The target is a phosphopantetheine-binding protein from Dolichospermum circinale.

Target sequence: MNNRQEILEILGEAMEINSAELTEETVLESLGDAWDSVAILSVISIIDSHAQTSIPVNLIVESKTIKNLIDLVYKNDN

Starting antibody Fv, numbered sequentially along each chain: VH: EVKLVESGGGLVKPGGSLKLSCAASGFTFSDYSMSWVRQSPEKRLEWVAEVKRDRGRKYYPDTVTGRFTISRDNAKNILYLEMSSLRSEDTAMYYCTRLYRGGTPFETFDYWGQGTLVTVSA VL: DILLTQSPASLSASVGETVTITCRASENVLKYLAWYQQKQGKSPQLLVYNANNLAEGVPSRFSGSGSDTQFSLKINTLQPEDFGTYYCQHDFLLPLTFGGGTKLEIK

Here is the predicted structure of the unmutated complex.
Amino acid sequence: MNNRQEILEILGEAMEINSAELTEETVLESLGDAWDSVAILSVISIIDSHAQTSIPVNLIVESKTIKNLIDLVYKNDN
Amino acid sequence: EVKLVESGGGLVKPGGSLKLSCAASGFTFSDYSMSWVRQSPEKRLEWVAEVKRDRGRKYYPDTVTGRFTISRDNAKNILYLEMSSLRSEDTAMYYCTRLYRGGTPFETFDYWGQGTLVTVSA
Amino acid sequence: DILLTQSPASLSASVGETVTITCRASENVLKYLAWYQQKQGKSPQLLVYNANNLAEGVPSRFSGSGSDTQFSLKINTLQPEDFGTYYCQHDFLLPLTFGGGTKLEIK
């Protein structure tokens, strides 16, 4: 399993953003076109490949922060 | 008032090339993603290219990838579509479109030009 | 690719009637479905976005509804200017695709 910093970096690469400029508190809407339908497709794939369970797409689409996306990867991780 | 005026259509042989232009006015051009949508003689609509407002990222469906190039000149308020290796199935009315983002990451085509006709025929 | 199937392909109606056109998506597109009107010889115009939001300047006799895979456009009290072709389109994931259209003709 990847740690949260590793997932943050993978998300930054998918959105074509320097991950040094991202934090878990980063608001997705503040990223403009970096958070669009293309990015969401990539993020769906990332979460699907790293999460232990299947994550409903609507939860990904409705996320507001990088933290929300990372939390989905570790949903049910107990 | 938002206006989008296409030009550059015409008759071209298969394998040929053509460059379309779209003059935009009535809005801040650089604030909007822009797109081309075509309509076949059978009246089917197909999205064929998009260029984002930020960083100028470009997207295409598989049907035109490698043959079509979208570009924009924000200083002149002009959107372009360069088409190469044209085929008979590329025959269509080509519309310049503006994209609207209504508070979600998803965009719709809120303004359309009048279109310019491209005919690919031997 | 997400396929959109419109029903009916064509429809005849009289001025003053109420009609409903449907659009079915092959995959879940959530609420990210738009409707366009194209009058004869003109370009398409946006009517509805995000399933049920009217575009600016669109008369209230138009309404959109639905989610996920099943969507409808309703036109109350048809006016002479409403005859033409109607298209649905999803803007959920690339490639963006359109339905095949519904031609609304005067009876």

All structures and effects on binding described here are computed, not measured.

Candidate 1 combines VH G103H and F109M with VL D91N and L93V. VH Gly103 only grazes target Glu29, VL Leu93 packs against target Leu41, and the other two residues have no steady contact. Predicted binding is stronger, and this design becomes the incumbent, the best so far and the basis for further changes. VH His103 packs against Glu29 and hydrogen-bonds to it, while VL Val93, VL Asn91 and VH Met109 make no steady contact. Giving the carboxylate a polar partner plausibly helps, although no change is tested alone.

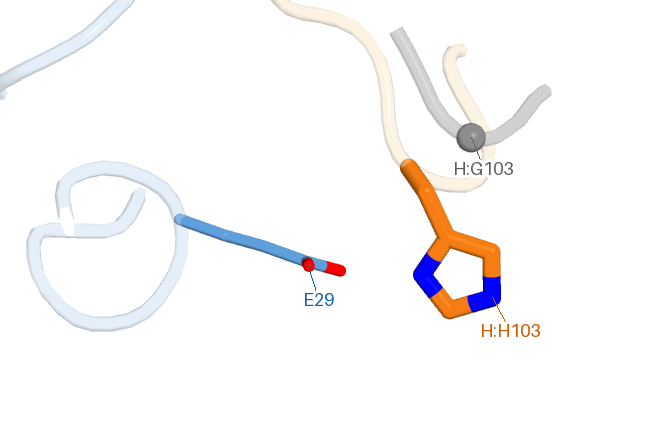
VH G103H beside target Glu29, with the old side chain in gray, the new one in orange and target residues in blue. Dashes in these pictures mark polar contacts in a single prediction; the text follows the consensus of the predictions, so the two can differ.

Candidate 2 makes VH D54L and R57N in CDR-H2. Asp54 hydrogen-bonds with target Asp33 despite their like charges, and Arg57 forms a salt bridge with target Glu16 and bonds to the Asp33 backbone. The calculation disfavors the pair. Leu54 packs on target Gly32 and Asp33, but Asn57 loses its hold, and VH Arg101 gives up its salt bridge to Asp33. The lost charge pairs probably outweigh the relief from repulsion.

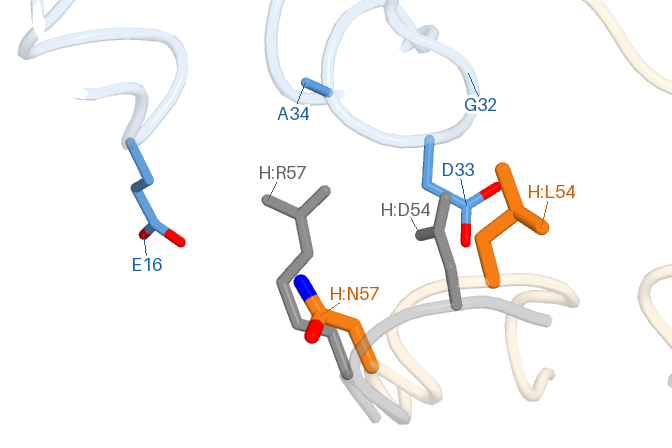
VH D54L and R57N with target Glu16, Gly32, Asp33 and Ala34.

Candidate 3 carries VH R57N, H103N and P105Q with VL L94T. VH Arg57 and His103 engage target Glu16 and Glu29, and VL Leu94 touches target Val38. VH Pro105, in CDR-H3, rests on target Trp35, Asp36 and Ile40 and shares a backbone hydrogen bond with Ser37. This variant is far less likely to bind, by the model, which cannot place it reliably. Disturbing several anchors together may be the cause.

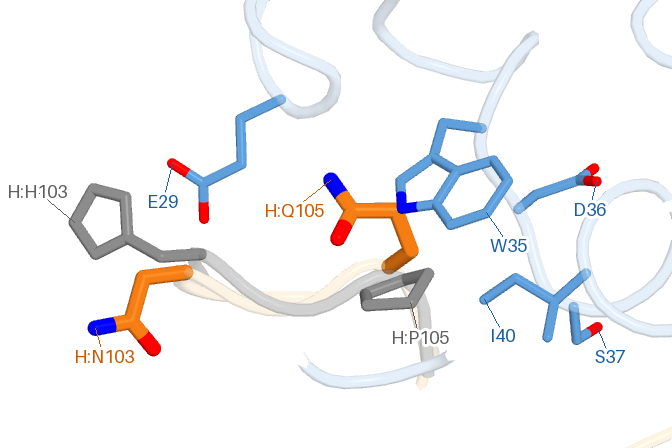
VH P105Q and H103N near target Glu29, Trp35, Asp36, Ser37 and Ile40.

Candidate 4 introduces VH S33G, VH P105G and VL Y32F. VH Ser33 lightly brushes target Asp33, VH Pro105 sits against Trp35, Asp36 and Ile40, and VL Tyr32 packs on target Val61. Predicted binding is much weaker, with no dependable binding geometry. Glycine lacks both the packing surface and the rigidity of proline, making that change a reasonable suspect.

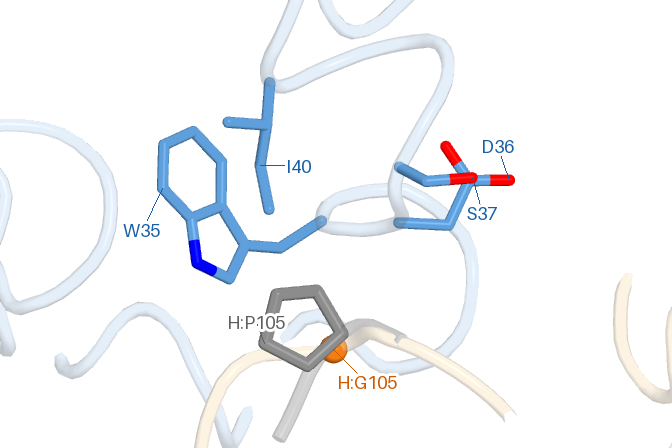
VH P105G facing target Trp35, Asp36, Ser37 and Ile40.

Candidate 5 alters CDR-H3 through VH R101K, P105T and F106Y. Arg101 pairs with target Asp33 and hydrogen-bonds to the backbone of target Gly32 and Trp35. Pro105 covers target Trp35 and Ile40, while Phe106 contacts Ser37, Ile40 and Val61. The set is predicted to be severely damaging, and no credible complex emerges. Lysine keeps the charge but may not reproduce arginine's spread of hydrogen bonds, and the added hydroxyls may suit the nonpolar surface poorly.

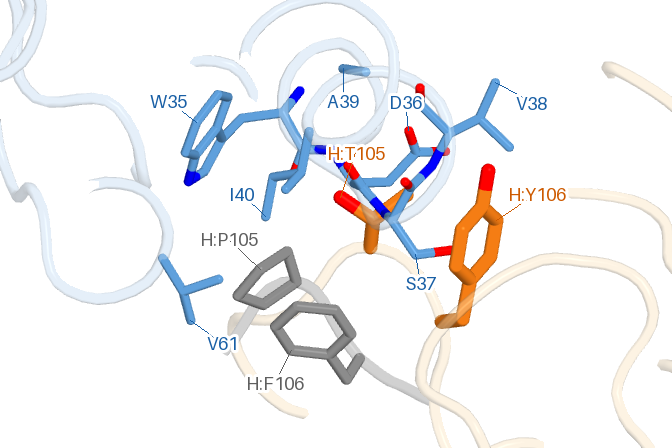
VH F106Y and P105T, overlaid on the incumbent's pose, with target Trp35, Ser37, Ile40 and Val61.

Candidate 6 brings together VH R53K, VH R101A and VL L30F. Both arginines form salt bridges with target Asp33, and VL Leu30 lies against target Val61. The calculation strongly disfavors this design and leaves its placement uncertain. Alanine can supply neither the charge nor the side-chain hydrogen bonds of VH Arg101, so weakened recognition of the Asp33 loop is a likely contributor.

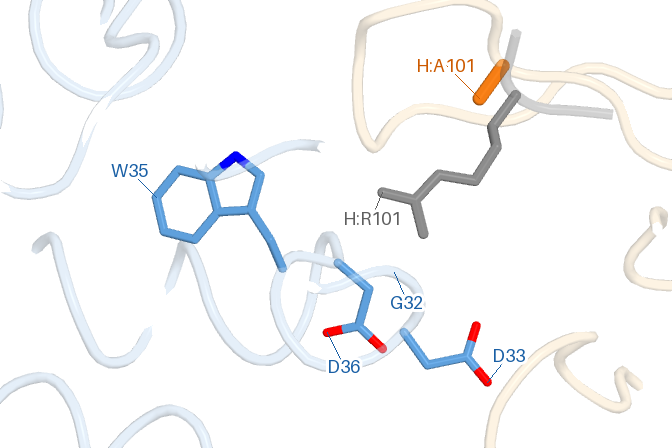
VH R101A beside target Gly32, Asp33, Trp35 and Asp36.

Candidate 7 pairs VH S33R with R57W. Ser33 sits just within reach of target Asp33, and Arg57 links target Glu16 with the Asp33 backbone. By the model, binding becomes far less likely, and no trustworthy pose is found. Tryptophan cannot form the Glu16 salt bridge, and an arginine in place of the small serine may crowd the interface despite its complementary charge.

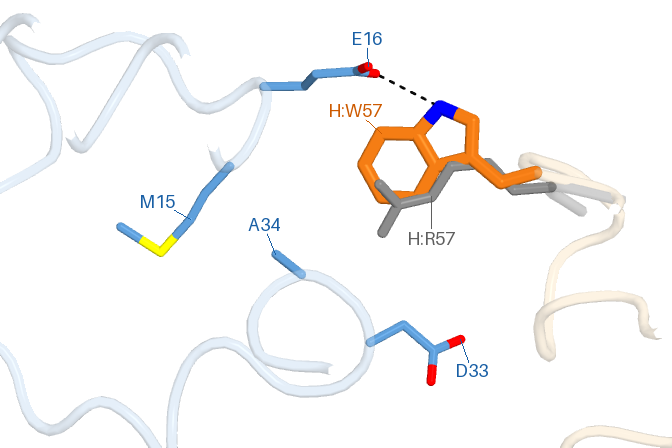
VH R57W near target Met15, Glu16, Asp33 and Ala34.

Candidate 8 makes VL N28V, L94T and L96P. Of the old residues, only Leu94 holds a steady contact, with target Val38. The combination is predicted to be advantageous and becomes the incumbent. VL Thr94 keeps Val38 and adds a backbone hydrogen bond with target Ser37, VL Val28 grazes target Val57, and VL Pro96 has no steady partner. VL Leu30 now reaches Val57 and VL Phe92 packs on target Ile40, although VH Phe106 loses Ser37. Because the new bond joins backbones, the gain may reflect a reseated CDR-L3 more than threonine's hydroxyl.

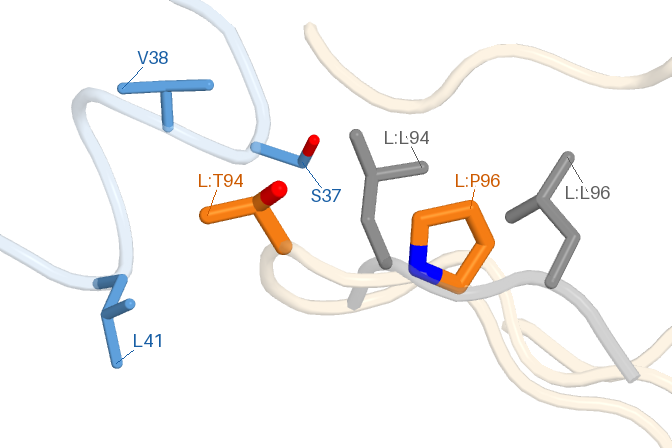
VL L94T and L96P with target Ser37, Val38 and Leu41.

Candidate 9 tests VH K52R, VH F106Y and VL L30Y. VH Lys52 forms a salt bridge with target Asp36, VH Phe106 packs on target Ile40 and Val61, and VL Leu30 contacts target Val57, Asn58 and Val61. Predicted binding is far weaker, and the model settles on no reliable arrangement. Every replacement is larger, and the tyrosines bring polar groups toward a mostly hydrophobic patch, so crowding or buried hydroxyls could be responsible.

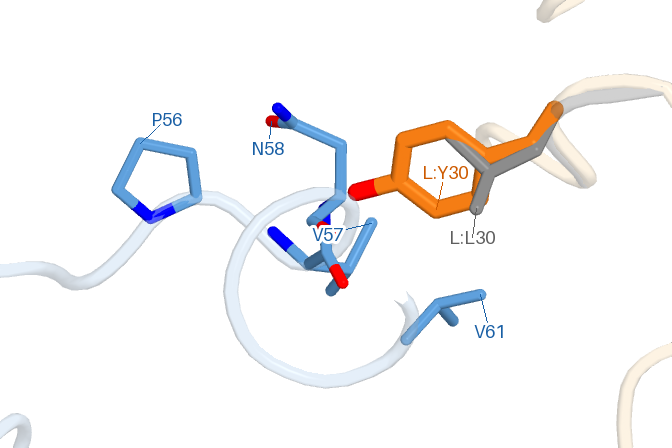
VL L30Y, overlaid on the incumbent's pose, with target Pro56, Val57, Asn58 and Val61.

Candidate 10 has a single change, VH T108I, at a CDR-H3 position without steady target contact. The calculation favors it, and it is carried forward. Ile108 does not engage the target either, so contacts do not explain the result. An effect on loop conformation is possible.

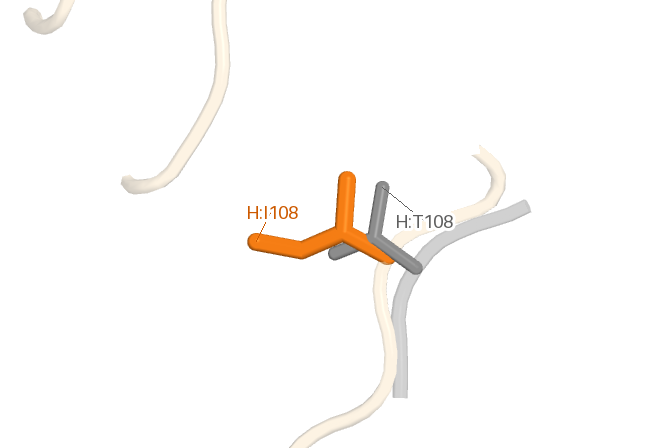
VH T108I, with no target residue close enough to be drawn.

Candidate 11 combines VH G56I and VL F92L. VH Gly56 has no steady partner, whereas VL Phe92 packs on target Ile40, Ile44, Val57 and Val61. This design is more likely to bind, by the model, and takes over as incumbent. VL Leu92 touches the target only lightly, and VH Ile56 makes no steady contact. Nearby, VH Arg57 gains packing on target Asp33, and VH Asp54 no longer holds its charge close to that residue. A subtle CDR-H2 rearrangement may offset the reduced packing, but the two changes cannot be separated.

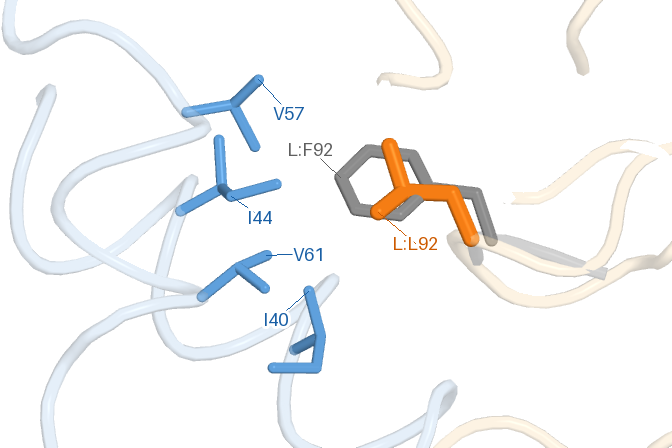
VL F92L beside target Ile40, Ile44, Val57 and Val61.

Candidate 12 makes VH R53I, D54Y, R101Y and P105A. The arginines pair with target Asp33, Asp54 now only skims it, and Pro105 lies on target Trp35, Asp36 and Ile40. The changes are predicted to be highly damaging, leaving no convincing pose. Neutral replacements cannot preserve the Asp33 salt bridges, which probably compounds the loss of the proline ring.

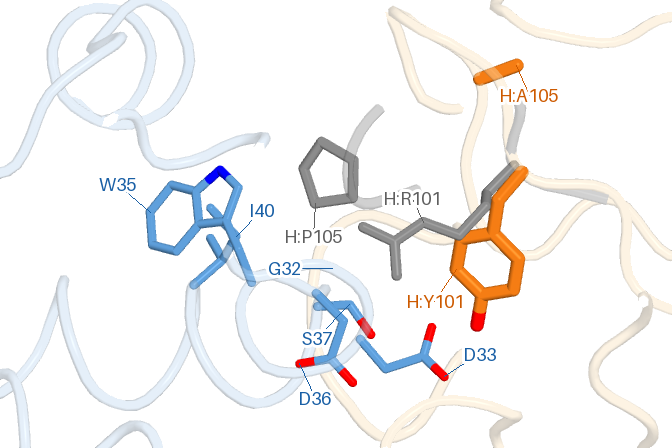
VH R101Y and P105A, overlaid on the incumbent's pose, with target Gly32, Asp33, Trp35, Asp36 and Ile40.

Candidate 13 carries VH S33D, VH R53A and VL L30F. VH Ser33 borders target Asp33, VH Arg53 forms a salt bridge with it, and VL Leu30 packs on target Val57, Asn58 and Val61. Predicted binding is much weaker, and the complex cannot be modelled with confidence. Removing a positive charge and adding a negative one beside Asp33 likely works against binding, and the phenylalanine may also fit poorly.

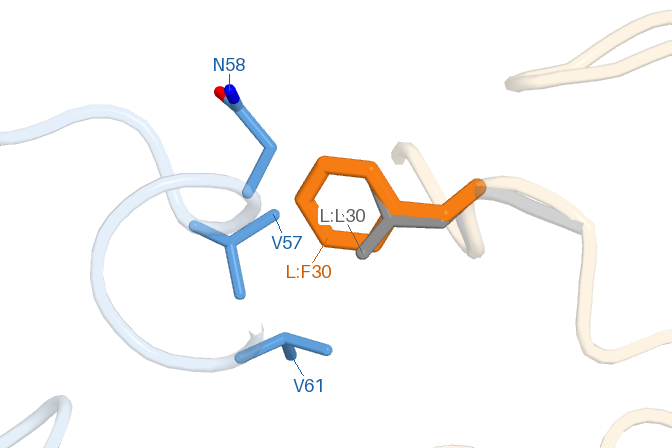
VL L30F, overlaid on the incumbent's pose, near target Val57, Asn58 and Val61.

Candidate 14 joins VH P105A and F106M with VL Y32N and N91D. VH Pro105, VH Phe106 and VL Tyr32 together cover target Trp35, Asp36, Ile40 and Val61, while VL Asn91 grazes target Ser37. The calculation heavily disfavors the result. VH Ala105 keeps Trp35 and Asp36 but loses Ile40 and the backbone bond to Ser37. VH Met106 and VL Asn32 have no steady contacts, and VH Arg101 loses its salt bridge to target Asp33. A new hydrogen bond from VL Asp91 to Ser37 apparently cannot make up for these losses.

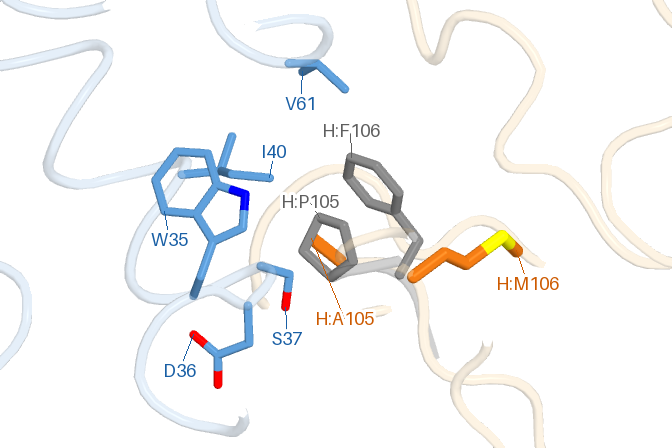
VH P105A and F106M with target Trp35, Asp36, Ser37, Ile40 and Val61.

Candidate 15 pairs VH P105F with VL L30D. The proline fits against target Trp35, Asp36 and Ile40, and the leucine against target Val57, Asn58 and Val61. The model rates binding as far less likely and yields no secure orientation. Phenylalanine may be too bulky for the proline's site, while aspartate would put a charge against nonpolar valines.

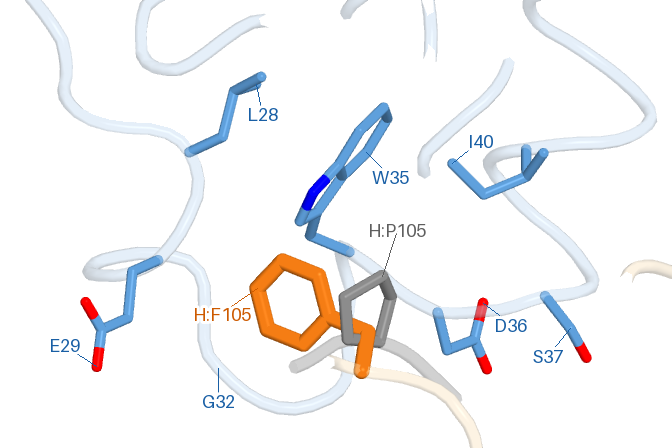
VH P105F, overlaid on the incumbent's pose, near target Glu29, Gly32, Trp35, Asp36 and Ile40.

Candidate 16 makes VH R101S, VH H103G and VL V93I. VH Arg101 holds target Gly32, Asp33 and Trp35, VH His103 bonds to target Glu29, and VL Val93 by now packs on target Leu41. Predicted binding is substantially weaker. VL Ile93 retains Leu41, but VH Ser101 has no steady contact and VH Gly103 scarcely reaches Glu29. The loss of these polar CDR-H3 contacts is the most plausible explanation.

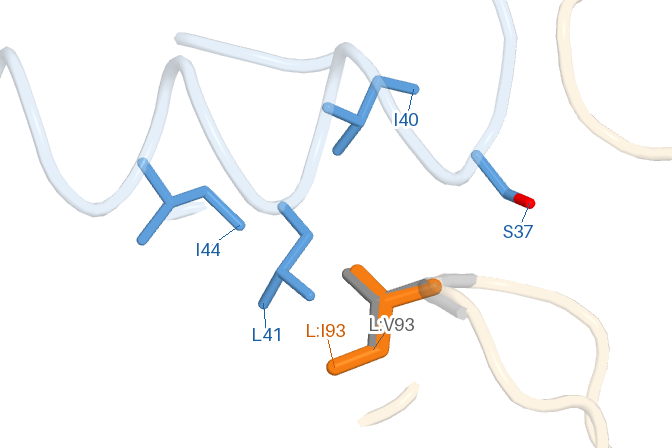
VL V93I with target Ser37, Ile40, Leu41 and Ile44.

The best design is candidate 11, which is strongly favored over the start by the calculation and has a confidently modelled interface. It carries VH G56I, G103H, T108I and F109M, with VL N28V, D91N, F92L, L93V, L94T and L96P.

Final sequence: VH: EVKLVESGGGLVKPGGSLKLSCAASGFTFSDYSMSWVRQSPEKRLEWVAEVKRDRIRKYYPDTVTGRFTISRDNAKNILYLEMSSLRSEDTAMYYCTRLYRGHTPFEIMDYWGQGTLVTVSA VL: DILLTQSPASLSASVGETVTITCRASEVVLKYLAWYQQKQGKSPQLLVYNANNLAEGVPSRFSGSGSDTQFSLKINTLQPEDFGTYYCQHNLVTPPTFGGGTKLEIK

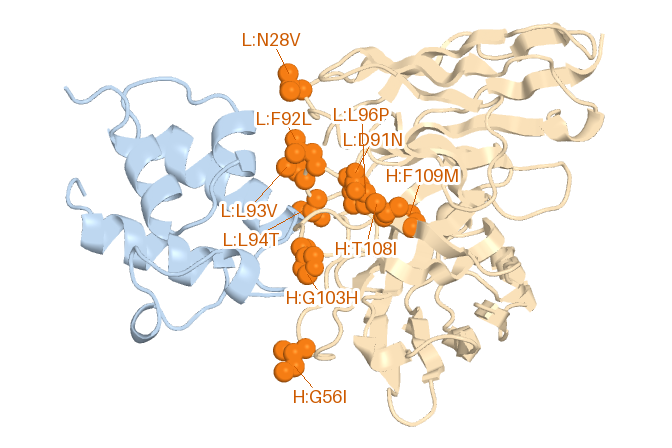
The final complex, with the target in pale blue, the binder in pale orange and side chains that differ from the start as orange spheres.

Although most changes are tested in groups, the predictions favor a consistent pattern. The target's acidic loop residues call for positive partners: VH Arg53 and Arg101 for Asp33, VH Lys52 for Asp36, and VH Arg57 for Glu16. Target Glu29 suits a hydrogen-bonding side chain such as VH His103.

The neighboring helical surface calls for closely fitted, largely nonpolar groups. VH Pro105 and Phe106 cover target Trp35, Ile40 and Val61, supported by VL Leu30 and Tyr32 around Val61. VH Tyr59, VL Val93 and VL Thr94 cover target Val38 and Leu41, while the backbones of VH Pro105 and VL Thr94 hydrogen-bond with target Ser37.

The predictions argue against removing the arginines, replacing VH Pro105 or Phe106, enlarging VH Ser33, or putting an aromatic or charged residue at VL position 30. They leave more room for improvement in CDR-L3 and at loop positions just outside the contact surface.